User: What surface does this 78-residue minibinder cover on its target, an FeS cluster biogenesis domain-containing protein from Paenibacillus?

Target: MRIIFTESAAAEIRRILDRQAGGRLKLVYDAEGCGCAVSGVPTLWITDEPDRNDFIVAGDPFEMLMDRKHEVFFEENMTIDYQASGYCFVLKSSGQIYNANMRLIDKRNAVANR

Starting binder: GFVISKKNLERILNRLAEYLKSGVEIIMSKAEGYAILRNLFHDPPLKDGEVKEIPAEDGYRFRFRRDSDDIEISLVKN

Folding the sequences together gives this model.
Amino acid sequence: MRIIFTESAAAEIRRILDRQAGGRLKLVYDAEGCGCAVSGVPTLWITDEPDRNDFIVAGDPFEMLMDRKHEVFFEENMTIDYQASGYCFVLKSSGQIYNANMRLIDKRNAVANR
Amino acid sequence: GFVISKKNLERILNRLAEYLKSGVEIIMSKAEGYAILRNLFHDPPLKDGEVKEIPAEDGYRFRFRRDSDDIEISLVKN
């Protein structure tokens, strides 16, 4: 599995990373609380605390953490884009949109930075 | 969010088989496992304590076992 970030996505992620020291990107797959119409909701995290089941997904320009069991839900080549007008990321492949309104959540010290 | 299609289900099962061929099992939450299983079985796709199996390639079967809120997934030989 490999993740390509568009220029807009990479710029926005770097802007957020630069607010605090440290941090790793993680792709989180949340199937909890989903209705019958969707299989799961991918979300981006910035975290200082990798879980023991996390593995490193190769990416450009960022590598990304993910729980190994969740990799089965995605494709070999994935793209993350950013839509500034909506302040949201898009997770997709060449054939499918996985989340058109993907949030990035900064888990580093939970400091309000609004 | 996305919906698992029939084409995506085949791809997911193939990736599961690749990970499981080493003889380990994967444990998913009920919600995670149901994202897959509701495309394979009638609702409810797996009752507590139930085991269901489907054929896989190369003389294997997928085994899905529910234990409370966990779905255990393994690959077993015929």

Expert: It covers a helix bearing the target's hydrophobic V72 and F73 beside charged K69 and E71, plus loops around target E32 and S39. Every structure and binding outcome here comes from computation rather than experiment. Each step mutates the parent, the best binder so far.

User: True or false: M28→F makes the binder weaker.

Expert: False, predicted binding strengthens, and F28 is carried forward. Both side chains rest against target K69 and F73, but the rigid ring may fit better. Neighbouring binder I27 gains a backbone hydrogen bond to target K69.

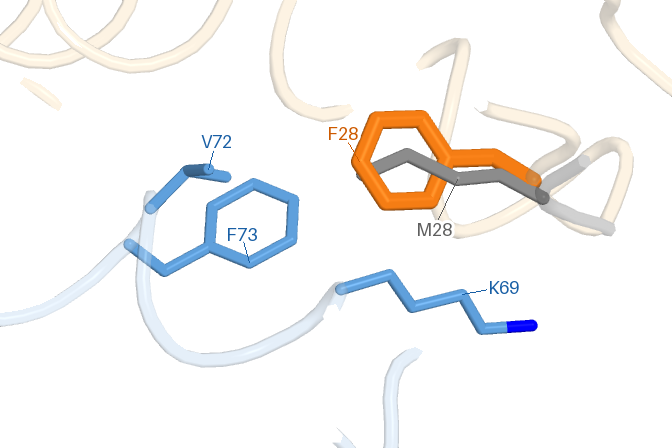
M28→F, old side chain gray and new orange, with target K69, V72 and F73 in blue. These views use one predicted model apiece and draw its polar contacts as dashes; only those that persist from model to model count as bonds in the text.

User: Does the F2→N variant lose affinity?

Expert: No, predicted affinity is about preserved, and the parent stays. This loop residue loses packing against target Y29, P42 and Y98 and backbone bonds to target S39 and G40. The pose shifts, and new hydrogen bonds from the binder's first helix may compensate.

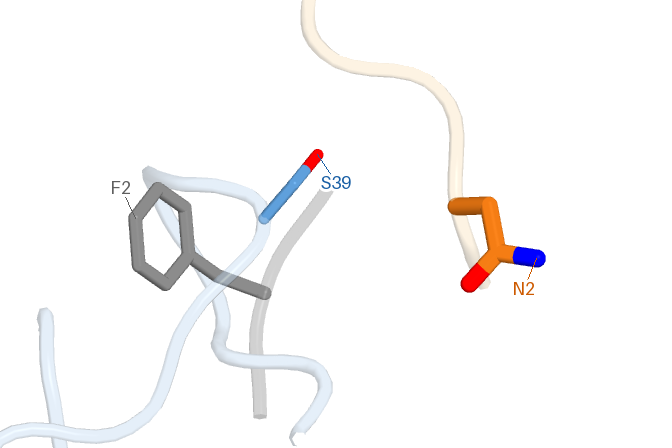
F2→N near target S39, with the old binder overlaid on the new pose.

User: Does R38→I raise, lower or preserve binding?

Expert: It lowers predicted binding sharply. From the binder's second helix, arginine hydrogen-bonds to the backbone of target C36 and V38; isoleucine merely lies against target A37. Binder F2 and I4 also lose backbone bonds, suggesting arginine helps secure this target loop.

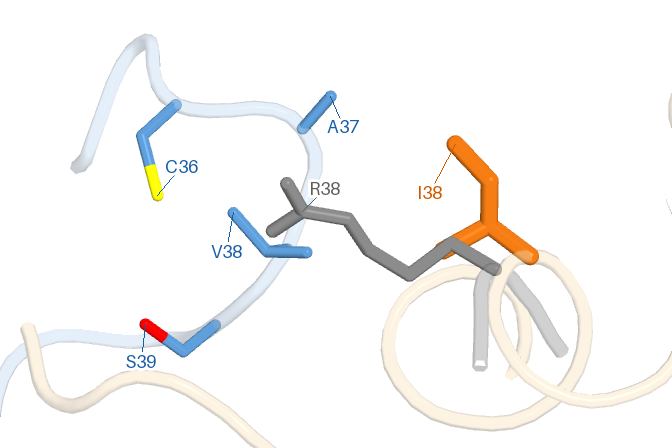
R38→I beside target C36, A37 and V38.

User: How would binding shift with A35→N?

Expert: It is expected to weaken. Asparagine keeps alanine's contact with target S39 and adds hydrogen bonds to target Y29 and the S39 backbone, while binder F2 loses its bond to target G40. The new bonds may not repay stripping water from the amide.

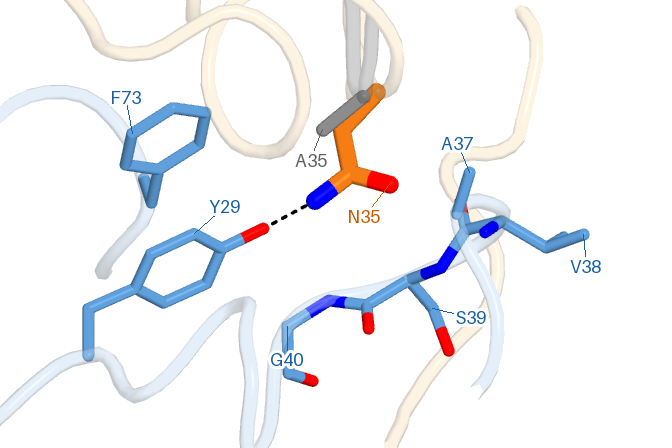
A35→N beside target Y29, S39 and G40.

User: Will the target be bound less tightly after F2→Y + R11→V + I12→F + N39→S?

Expert: Yes, far less tightly in the prediction, which gives no reliable pose. In the parent, R11 meets target E75 and Y98, and I12 nestles against target V72 and F73. Lost reach or crowding could matter, but no mutation is isolated.

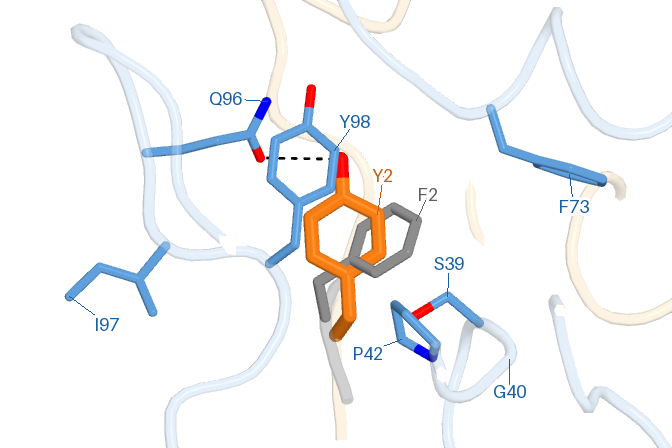
F2→Y with target S39, P42 and Y98.

User: Label N14→K + R15→K + Y19→K + A35→V as gain, loss or neutral.

Expert: A predicted gain, and all four enter the parent. Position 15 trades a salt bridge with target E71 for one with target E76, adding hydrogen bonds to the target's E71 and F74 backbone. Binder K19 forms a salt bridge with target E71, where tyrosine made a hydrogen bond. Valine extends alanine's packing to target F73, while position 14 still lacks steady contact and binder F2 loses several. Lysines plausibly suit this acidic edge, but the credit belongs to the group.

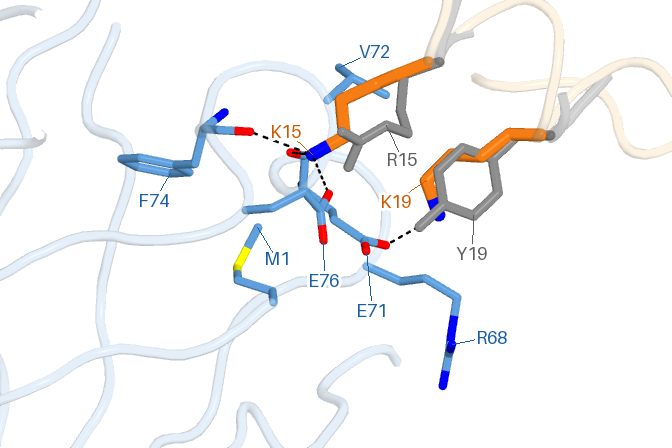
R15→K + Y19→K with target E71, V72, F74 and E76.

User: True or false: G33→A weakens binding.

Expert: False; computed binding barely shifts, so glycine stays. Neither residue makes steady target contact from this spot in the second helix.

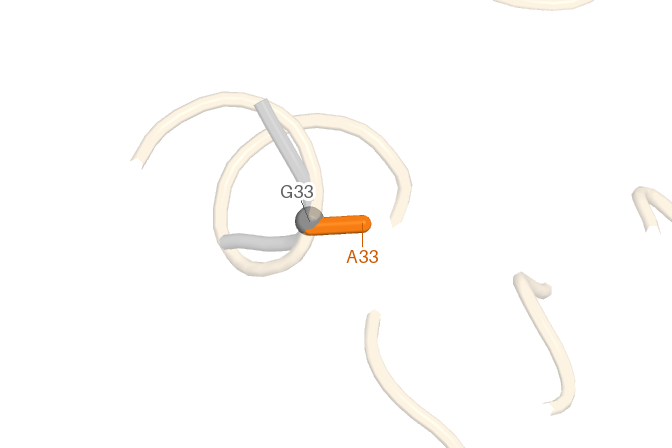
G33→A, with no target residue close enough to draw.

User: Does K15→F + I26→Y + F28→E + E32→H lose affinity?

Expert: Yes, predicted affinity falls steeply, and no dependable pose emerges. The set removes salt-bridge partners of target E76 and K69 and puts a charge where a ring covered target F73. Any of these might contribute.

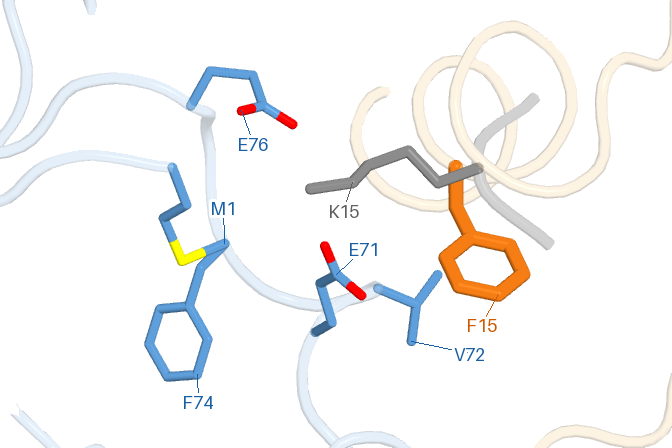
K15→F with target E71, F74 and E76.

User: Indicate whether V24→E raises, lowers or preserves binding.

Expert: It raises modelled binding, and E24 joins the parent. Valine has no steady contact from this loop, whereas glutamate grazes target R68. Binder K19 and R11 gain hydrogen bonds to the backbone of target R68 and F74, respectively. Charge attraction may help, though no salt bridge appears.

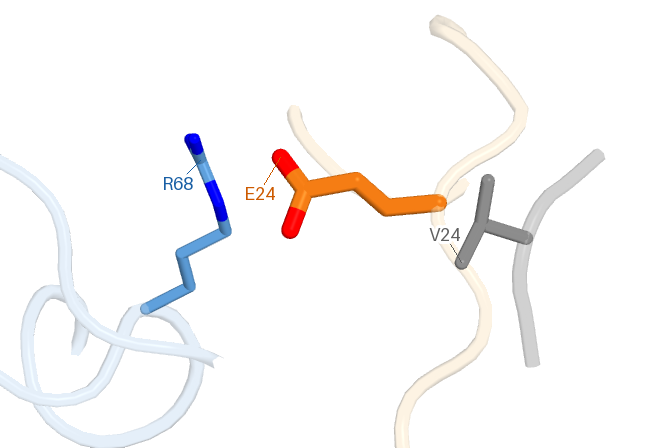
V24→E near target R68.

User: How would binding shift with F2→W + V3→M + R11→D + I27→L?

Expert: It would likely weaken, by the prediction. Tryptophan and methionine firm up faint contacts with target S39 and V38, and position 27 still just brushes target K69. Aspartate, however, loses arginine's contacts with target F74 and E75. An acid near that acidic edge is a plausible, unisolated cause.

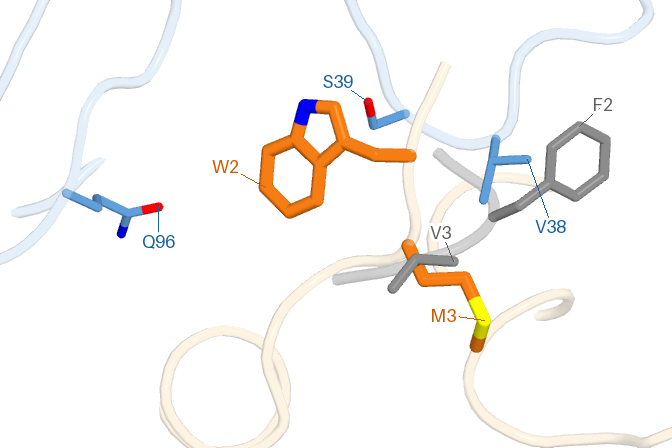
F2→W + V3→M near target V38 and S39, with the old binder overlaid on the new pose.

User: Will the target be held less tightly after S29→T?

Expert: No, about equally tightly as modelled, and serine stays. Either hydroxyl hydrogen-bonds from the binder's first strand to target E32.

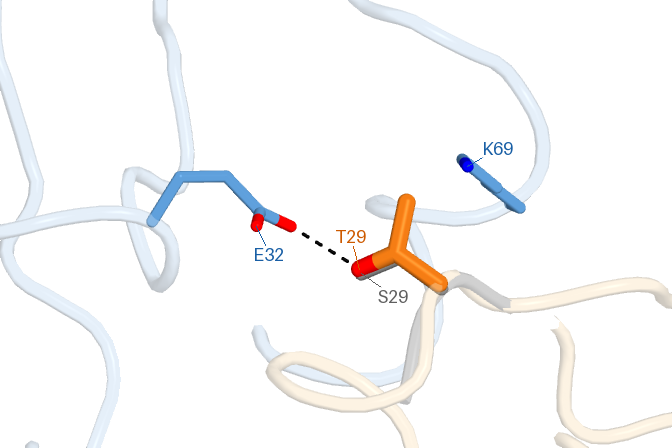
S29→T beside target E32 and K69.

User: Is R11→Y + K15→E + E24→D + V35→M a gain, a loss or neutral?

Expert: A large predicted loss, without a trustworthy pose. Two positive charges facing target E75 and E76 disappear, one becoming negative, and methionine may crowd valine's niche among target Y29, S39 and F73. Their effects cannot be separated.

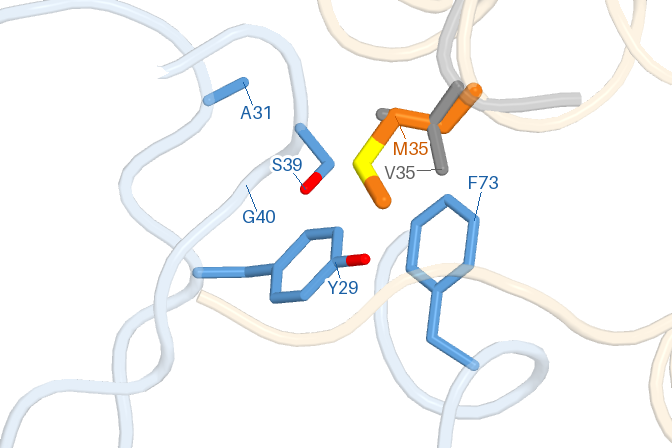
V35→M with target Y29, S39 and F73.

User: True or false: F2→P makes a weaker binder.

Expert: False; predicted binding hardly moves, and the parent stands. By now phenylalanine only skims target V38. Proline sits more snugly there, but binder K15 loses its salt bridge with target E76.

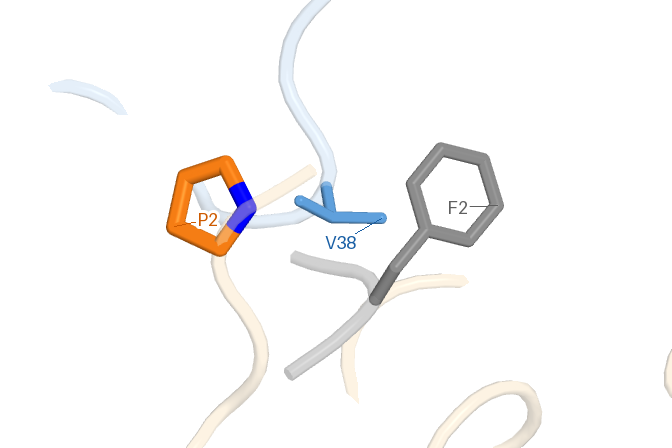
F2→P near target V38, with the old binder overlaid on the new pose.

User: Does G1→S lose affinity?

Expert: No, computed affinity holds, and glycine stays. At the binder's tip, either residue only brushes target V38 and S39.

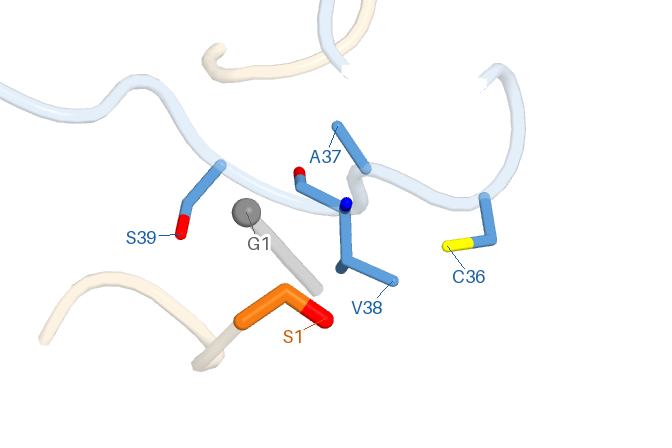
G1→S near target V38 and S39, with the old binder overlaid on the new pose.

User: Does K19→F + F28→M + V35→S + I71→L raise, lower or preserve binding?

Expert: It greatly lowers predicted binding. Position 19 gives up its salt bridge with target E71 and leans on target R68, while serine scarcely reaches the niche valine filled. Methionine keeps position 28's partners, and position 71 still lacks steady contact. Lost charge pairing and packing may both count.

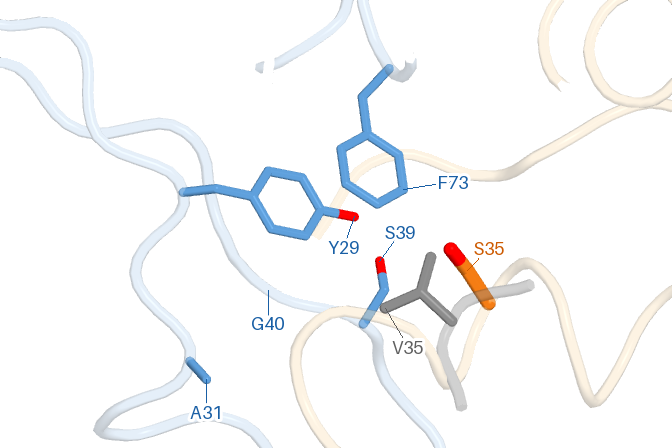
V35→S with target Y29, S39 and F73.

User: How would binding shift with K7→E?

Expert: It is not expected to shift much, so lysine stays. Neither side chain steadily contacts the target from the first helix, which may explain why charge reversal is tolerated.

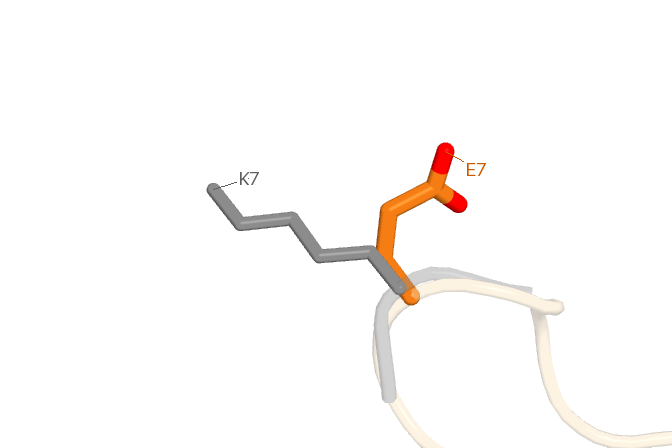
K7→E, with no target residue close enough to draw.

User: Will the target be bound less tightly after K15→Y?

Expert: Yes, predicted binding is far weaker. Tyrosine still meets target E71 and V72 but loses the salt bridge to target E76 and the bond to the target's F74 backbone. Binder I12 and K19 lose contacts too, suggesting the bulky, neutral ring unsettles the helix's fit.

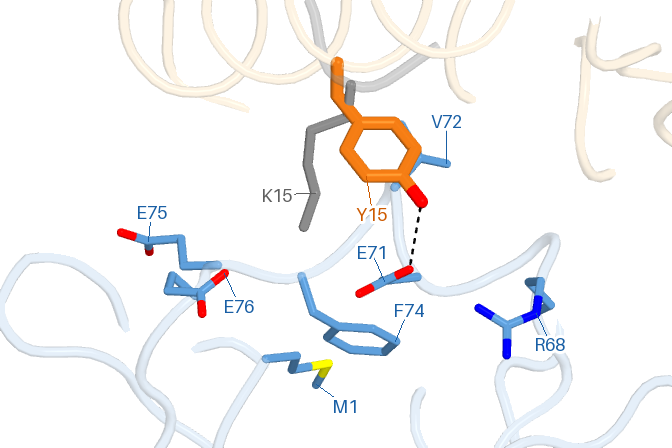
K15→Y with target E71, V72, F74 and E76.

User: Label E24→W as gain, loss or neutral.

Expert: A predicted loss. Tryptophan lies more fully against target R68, but binder K19 and S29 lose hydrogen bonds to target R68 and E32. With glutamate outdoing both valine and tryptophan, charge seems more useful here than bulk.

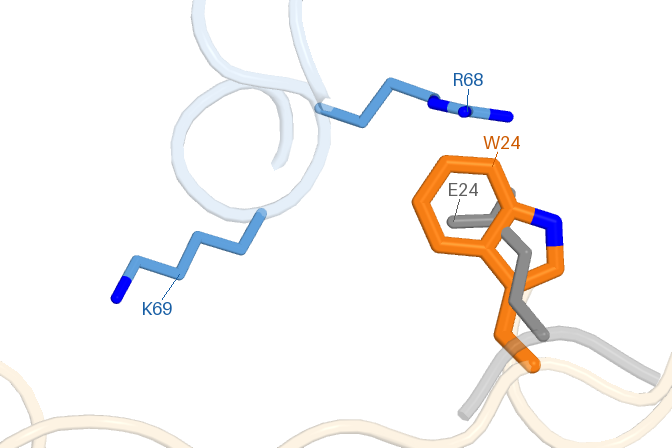
E24→W near target R68 and K69.

User: True or false: F2→W + V3→Y + K15→N + E32→K weakens binding.

Expert: True, predicted binding drops heavily, with no credible pose. Binder E32 pairs with target K69 and H70 in the parent, so lysine there may be repelled. The set also removes binder K15, leaving the blame unresolved.

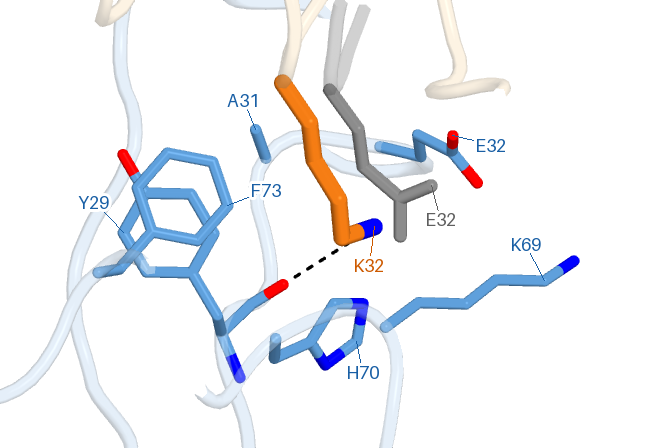
Binder E32→K with target E32, K69 and H70.

User: Which design is best overall?

Expert: The one carrying N14→K + R15→K + Y19→K + V24→E + M28→F + A35→V, predicted to bind far better than the start, with a confidently modelled interface.

Final binder: GFVISKKNLERILKKLAEKLKSGEEIIFSKAEGYVILRNLFHDPPLKDGEVKEIPAEDGYRFRFRRDSDDIEISLVKN

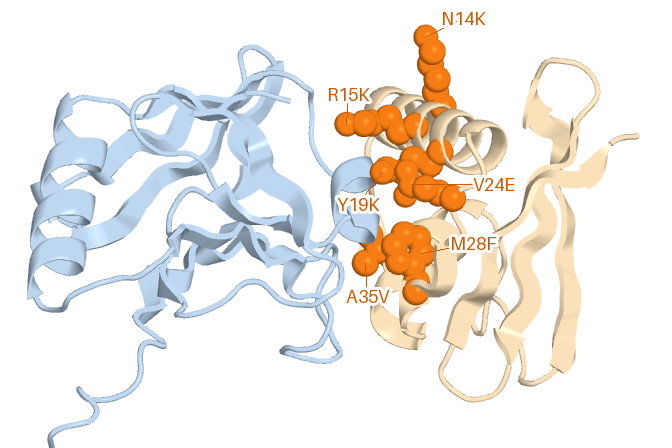
The final complex, target pale blue and binder pale orange, with side chains changed from the start as orange spheres.

User: What does this target want from a binder?

Expert: The predictions favor hydrophobic cover over target V72 and F73, supplied by binder I12, L16, V35, I36 and aromatic F28. Around it they favor complementary charges: binder R11, K15 and K19 along target E71, E75 and E76, and binder E24 and E32 near target R68 and K69. Binder N8 and S29 add hydrogen bonds. Binder R38 also seems worth keeping, although its loop contacts are not evident in the final complex.

They disfavor tyrosine at binder position 15, tryptophan at 24, asparagine at 35 and isoleucine at 38, even where these make new contacts. Binder positions 1, 2, 7, 29 and 33 tolerate the single mutations tried.